Client: My target is the HTH-type transcriptional activator Btr from Bacteroidota, possibly a single domain of it: MNTQKSPSQYAFLLHISTPYLNESVKSATGFTAGYWIQYEIILEAKRLLFYTDMNIKEISFKLGYEDYSYFTRLFTKIAGASPLQFRKNYQK

My starting design is this 66-residue minibinder: MDEERRAIVLALLLTQPKVIEYKKQGASEEEIVELIRERFKVPLEIMKRRGIDISEEEIIEVLLSL

Here is the predicted structure of the unmutated complex.
Amino acid sequence: MNTQKSPSQYAFLLHISTPYLNESVKSATGFTAGYWIQYEIILEAKRLLFYTDMNIKEISFKLGYEDYSYFTRLFTKIAGASPLQFRKNYQK
Amino acid sequence: MDEERRAIVLALLLTQPKVIEYKKQGASEEEIVELIRERFKVPLEIMKRRGIDISEEEIIEVLLSL
């Protein structure tokens, strides 16, 4: 079995089996694969808020979101606090 | 591990391509264990509350099979 797969090869596997894999993860966790991908993106946003002085607009752009208002709502939904409140709680 | 559990683990791993990349880059077993604990803590806790007791070791097993 080939153990060296590129990111595109893993994305290809996801496309081939997306309905089955998505249903499996949704049944097990209550959330879709798409939710967990967004969850990972918000985890990275939290790190950037904690370790850098980047504002949320810069962070959203870095993470591939053109609409930072949408990204702010997504962050709040998943993290449970706005990006500004999150930074206030941890950086002071 | 049975086919259903493997599908769940594979689906979760595919949402986290950086974990797969770290394994490809030769990360040590200790680094992989720590990364999996950090990245999958929340979905594992949710599944456990829903009666699905998938362990960190099972995630590692599937990752290493890739």

How does it sit?

Consultant: Its first helix lies against target Tyr20, Leu21, Val25 and Trp36. Its third covers target Ala28, Thr29 and Trp36, and binder Arg39 forms a salt bridge with target Glu40. These structures and all the outcomes are computed, with nothing measured in a laboratory.

Client: What does A7Y do in the first helix?

Consultant: Binder Ala7 rests on target Tyr20. The edit is predicted to diminish binding. The new ring keeps that contact, but the binder shifts and its Ile8 leaves target Ser24 and Ala28, perhaps to accommodate the bulk.

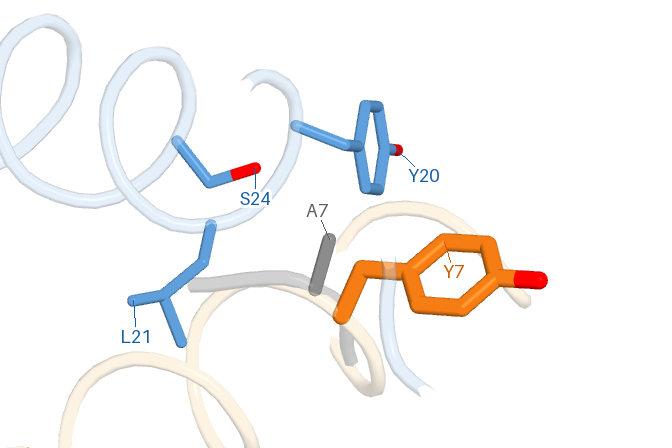
A7Y beside target Tyr20, Leu21 and Ser24, with the old side chain gray, the new one orange and target residues blue. These views use one predicted model apiece and draw its polar contacts as dashes; some don't hold up in repeat predictions, and the text doesn't count them.

Client: And L14P with R39K?

Consultant: Binder Leu14 touches target Tyr10 and Leu14, while binder Arg39 pairs with target Glu40. Predicted binding is far weaker, and no reliable placement emerges. Proline may disrupt the first helix, though this trial cannot separate the edits.

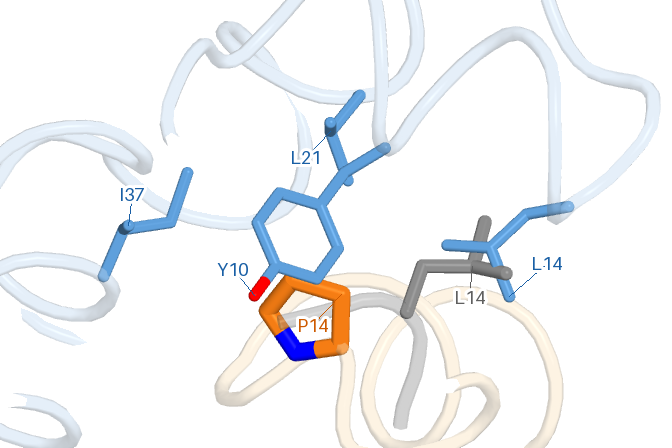
L14P with target Tyr10, Leu14, Leu21 and Ile37.

Client: What about I46K in the third helix?

Consultant: Binder Ile46 lies on target Thr29, Phe31 and Trp36. This variant is predicted to bind worse. Lysine reaches both rings but loses Thr29, and its charge probably suits this greasy patch poorly.

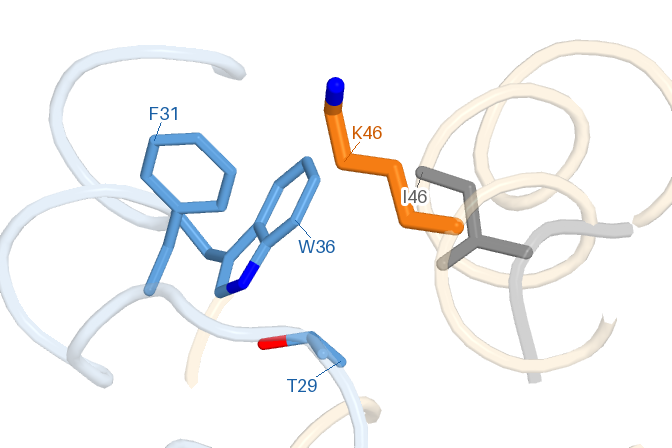
I46K with target Thr29, Phe31 and Trp36.

Client: How does A11L fare?

Consultant: Binder Ala11 nestles against target Leu21 and Val25. The edit is predicted to be very damaging. Leucine retains only Leu21, and binder Ala7 and Leu12 lose contacts too, suggesting that it wedges the helix away.

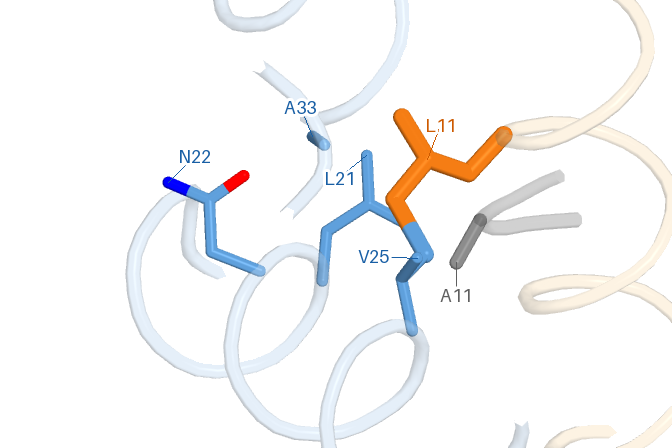
A11L with target Leu21, Asn22, Val25 and Ala33.

Client: And R39K alone?

Consultant: Replacing the binder arginine that pairs with target Glu40 is predicted to be tolerated, and the starting design remains the current lead. Lysine preserves the salt bridge, although it sits near the like charge of target Arg47. That implicates proline in the earlier double edit.

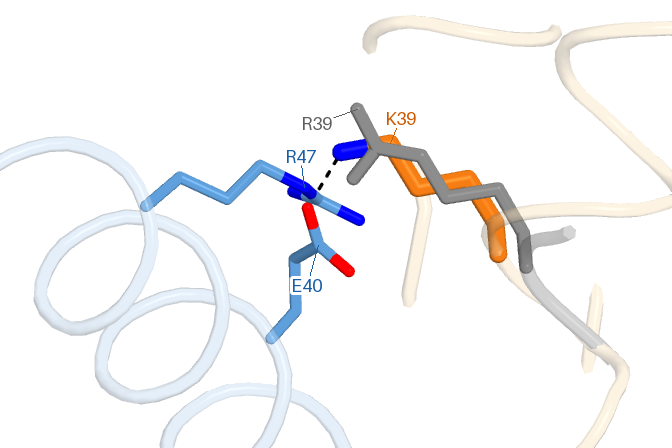
R39K with target Glu40 and Arg47.

Client: Suppose A7Y comes with Q16S and E38R?

Consultant: Binder Ala7 touches target Tyr20, the loop's Gln16 touches target Glu40, and the third helix's Glu38 has no lasting partner. The combination is predicted to boost binding and becomes the current lead. The binder shifts, its Tyr7 resting on target Tyr20, its Ser16 hydrogen-bonding to target Glu40 and its Arg38 grazing target Leu43. Since A7Y alone is unfavorable, the other edits probably supply the gain or make the tyrosine useful.

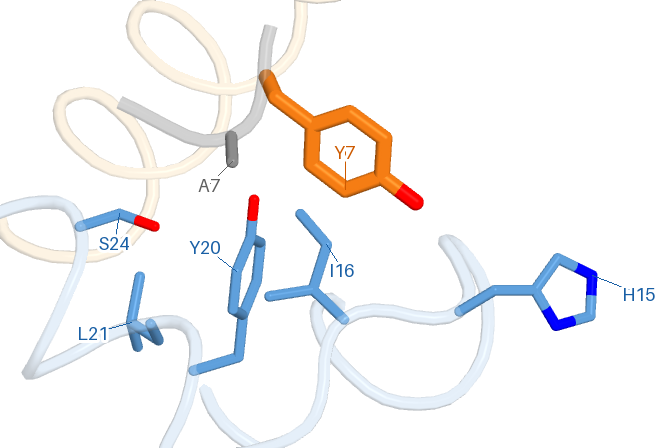
A7Y with target His15, Ile16, Tyr20, Leu21 and Ser24.

Client: What does L14Y do to that design?

Consultant: Binder Leu14 now contacts target Tyr10, Ala11, Ile16 and Leu21. Predicted binding is about the same, so leucine stays. Tyrosine meets target Leu14, Ile16 and Leu21, apparently trading one set of hydrophobic contacts for another.

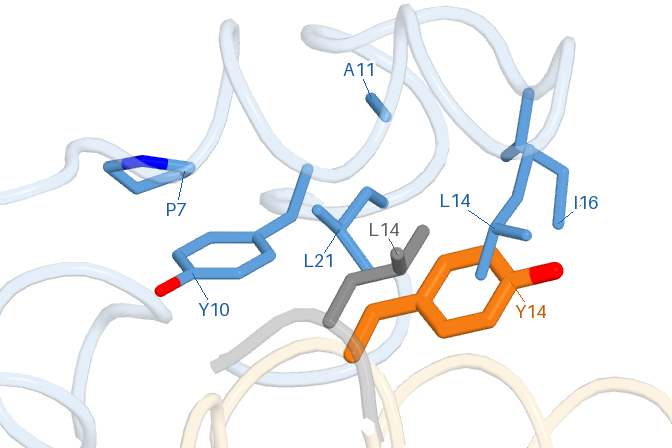
L14Y with target Pro7, Tyr10, Ala11, Leu14, Ile16 and Leu21.

Client: And L14K, S16M and I59V together?

Consultant: Binder Leu14 occupies that patch, Ser16 bonds to target Glu40, and Ile59, in the fourth helix, has no regular target contact. The variant is predicted to bind much worse. Lysine touches target Leu21 and bonds to the backbone of target Leu13, methionine only brushes Glu40, and valine stays clear. Either a charge among nonpolar residues or the lost serine bond could be responsible.

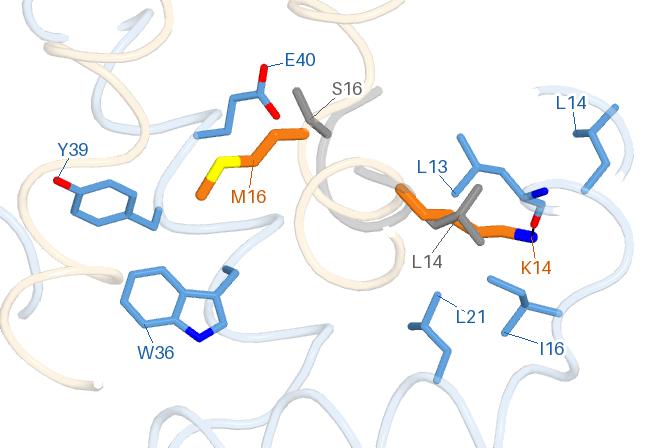
L14K and S16M with target Leu13, Leu14, Ile16, Leu21, Trp36, Tyr39 and Glu40.

Client: What about S16N?

Consultant: Binder Ser16 donates a hydrogen bond to target Glu40. The edit is predicted to diminish binding sharply. Asparagine scarcely reaches Glu40, and the backbone bond from binder Lys18 to that glutamate also disappears. Serine's short reach, more than polarity alone, seems to matter.

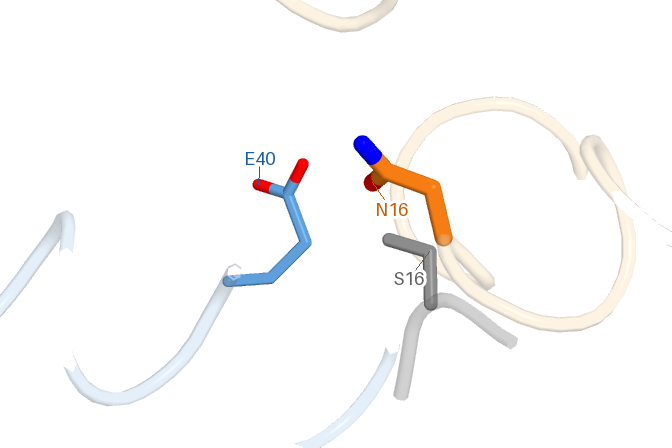
S16N with target Glu40.

Client: How about L12I in the first helix?

Consultant: Binder Leu12 only skims target Val25 and Thr29. Predicted binding is weaker with isoleucine, which skims just Val25. Such faint contacts explain little, though branching near the backbone may suit the helix less.

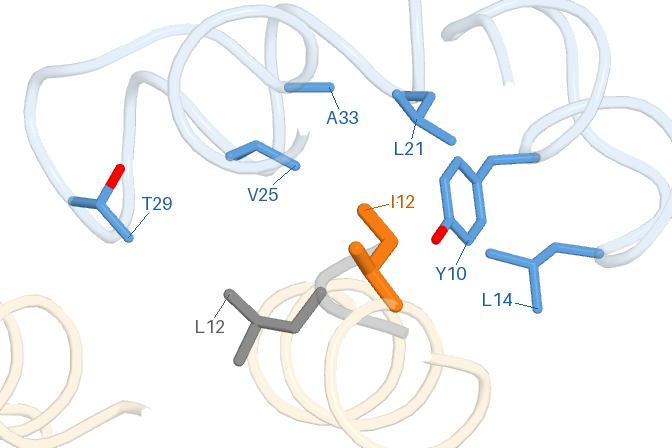
L12I with target Tyr10, Leu14, Leu21, Val25, Thr29 and Ala33.

Client: What happens with K18M and K41E?

Consultant: Binder Lys18, in the second helix, bonds through its backbone to target Glu40 and pairs with target Glu44, but lies near target Arg47. Binder Lys41, in the third, has no stable partner. The pair is predicted to be advantageous and joins the current lead. Methionine keeps the backbone bond and lies against both glutamates, while binder Glu41 touches nothing consistently. Binder Arg38 settles onto target Leu43 and Arg47. Reduced repulsion may help, but neither edit is isolated.

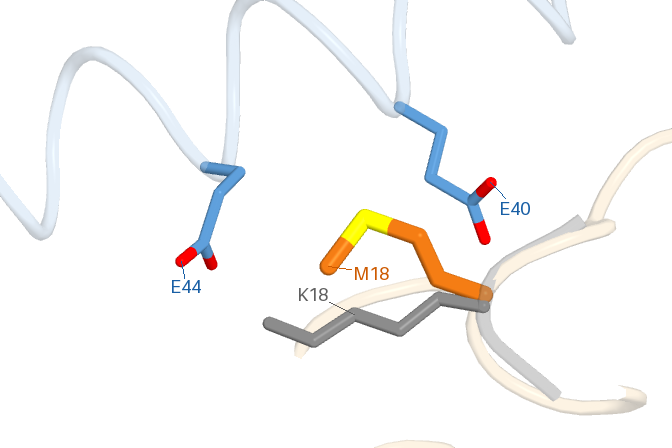
K18M with target Glu40 and Glu44.

Client: And A11W, L14I and R38L?

Consultant: Binder Ala11 lightly touches target Leu21, Ser24 and Val25, and binder Leu14 meets target Tyr10, Ala11 and Leu21. Binder Arg38 bonds to target Leu43's backbone. Together the edits are predicted to be highly damaging. The binder moves, with tryptophan against target Tyr10, Val25, Ala33 and Trp36, isoleucine on target Tyr10 and Leu14, and the new leucine disengaged. Crowding at binder position 11 would echo A11L, although any of these edits may contribute.

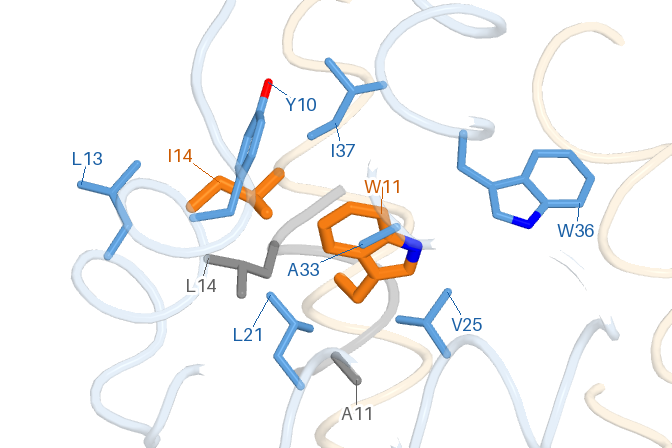
A11W and L14I with target Tyr10, Leu13, Leu21, Val25, Ala33, Trp36 and Ile37.

Client: What about Y7A, T15S and M18K?

Consultant: Binder Tyr7 contacts target Ile16 and Tyr20, binder Thr15 contacts target Val25, Ala33 and Trp36, and binder Met18 contacts target Glu40 and Glu44. This design is predicted to bind worse. Alanine hardly touches Tyr20 and serine keeps only Ala33, while lysine restores the Glu44 salt bridge. Lost packing plausibly outweighs that bridge, with no single edit identifiable as the cause.

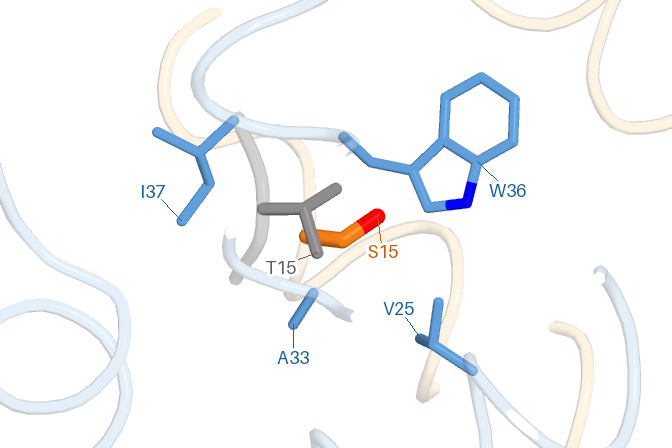
T15S with target Val25, Ala33, Trp36 and Ile37.

Client: And K24L in the second helix?

Consultant: Binder Lys24 has no persistent target contact in the current lead. Predicted binding is stronger, so the edit is carried forward. Leucine grazes target Tyr10, Leu13 and Leu14, while binder Tyr7 gains contact with target Thr18 and a bond to target Pro19's backbone. A nonpolar residue may fit this edge better, though its own contacts are too light to explain much.

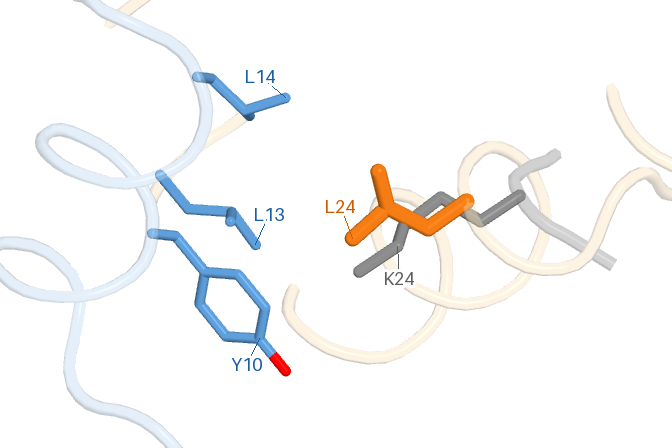
K24L with target Tyr10, Leu13 and Leu14.

Client: What does A11F do?

Consultant: Binder Ala11 just brushes target Leu21 and Val25. Phenylalanine is predicted to diminish binding. It reaches those two plus target Tyr10, Ala33, Trp36 and Ile37, but the binder shifts and its Tyr7 loses the Pro19 bond. As with leucine and tryptophan, bulk here seems to cost contacts elsewhere.

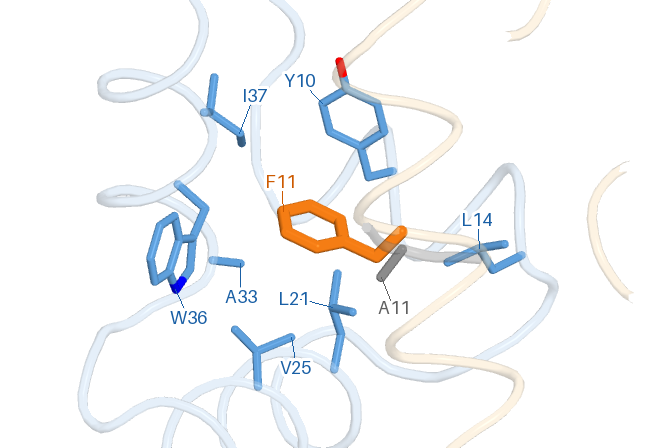
A11F, with the old binder overlaid on the new pose, beside target Tyr10, Leu14, Leu21, Val25, Ala33, Trp36 and Ile37.

Client: And M18A, P43A and R50K?

Consultant: Binder Met18 bonds to target Glu40 through its backbone, and binder Pro43 rests on target Trp36. Binder Arg50 bonds to the backbones of target Ser27 and Ala28. Predicted binding is far weaker. The binder repositions, its Ala43 still on Trp36 but its Ala18 and Lys50 making only glancing contacts. Losing hydrogen bonds at both sites is a likely cause, though the edits' shares are unknown.

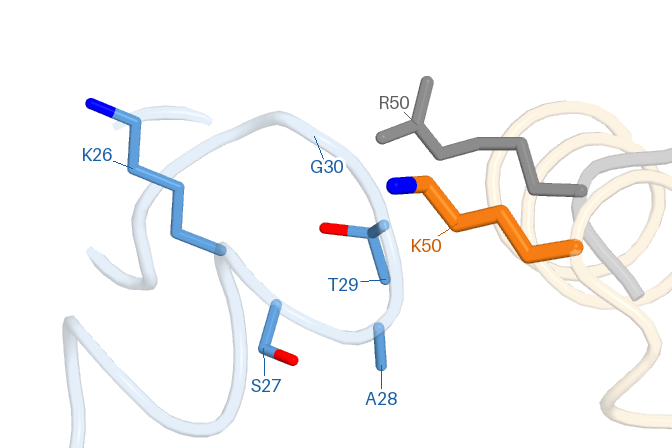
R50K with target Lys26, Ser27, Ala28, Thr29 and Gly30.

Client: Which design is best overall?

Consultant: The one carrying A7Y, Q16S, K18M, K24L, E38R and K41E. It is predicted to bind far better than the start, with a confidently modelled interface: MDEERRYIVLALLLTSPMVIEYKLQGASEEEIVELIRRRFEVPLEIMKRRGIDISEEEIIEVLLSL

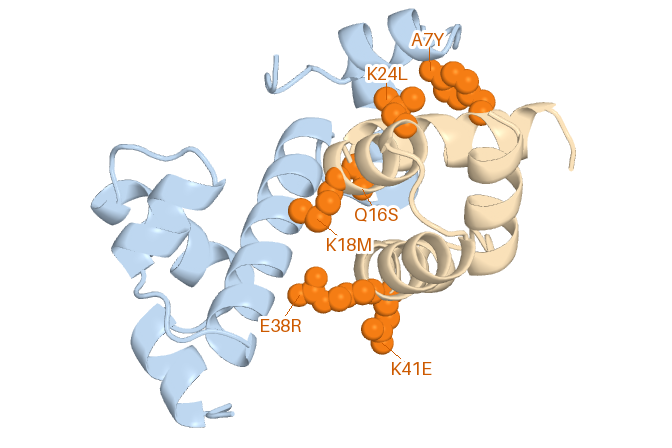
The final complex, with the target pale blue, the binder pale orange and side chains that differ from the start as orange spheres.

Client: So what does this target want?

Consultant: The predictions favor hydrophobic cover with well-placed hydrogen bonds. On the binder, that means leucine or tyrosine at 14, leucine at 12 and 24, and Thr15, Val42, Pro43 and Ile46 around target Trp36. Target Glu40 is best served by binder Ser16, the backbone of Met18, and arginine or lysine at 39. Binder Arg38 and Arg50 bond to the target's backbone and Tyr7 helps seat the first helix, although their support comes only from combined edits.

The predictions argue against bulk in place of binder Ala11, proline at 14, lysine at 46, and replacing Ser16 with asparagine or, less certainly, methionine.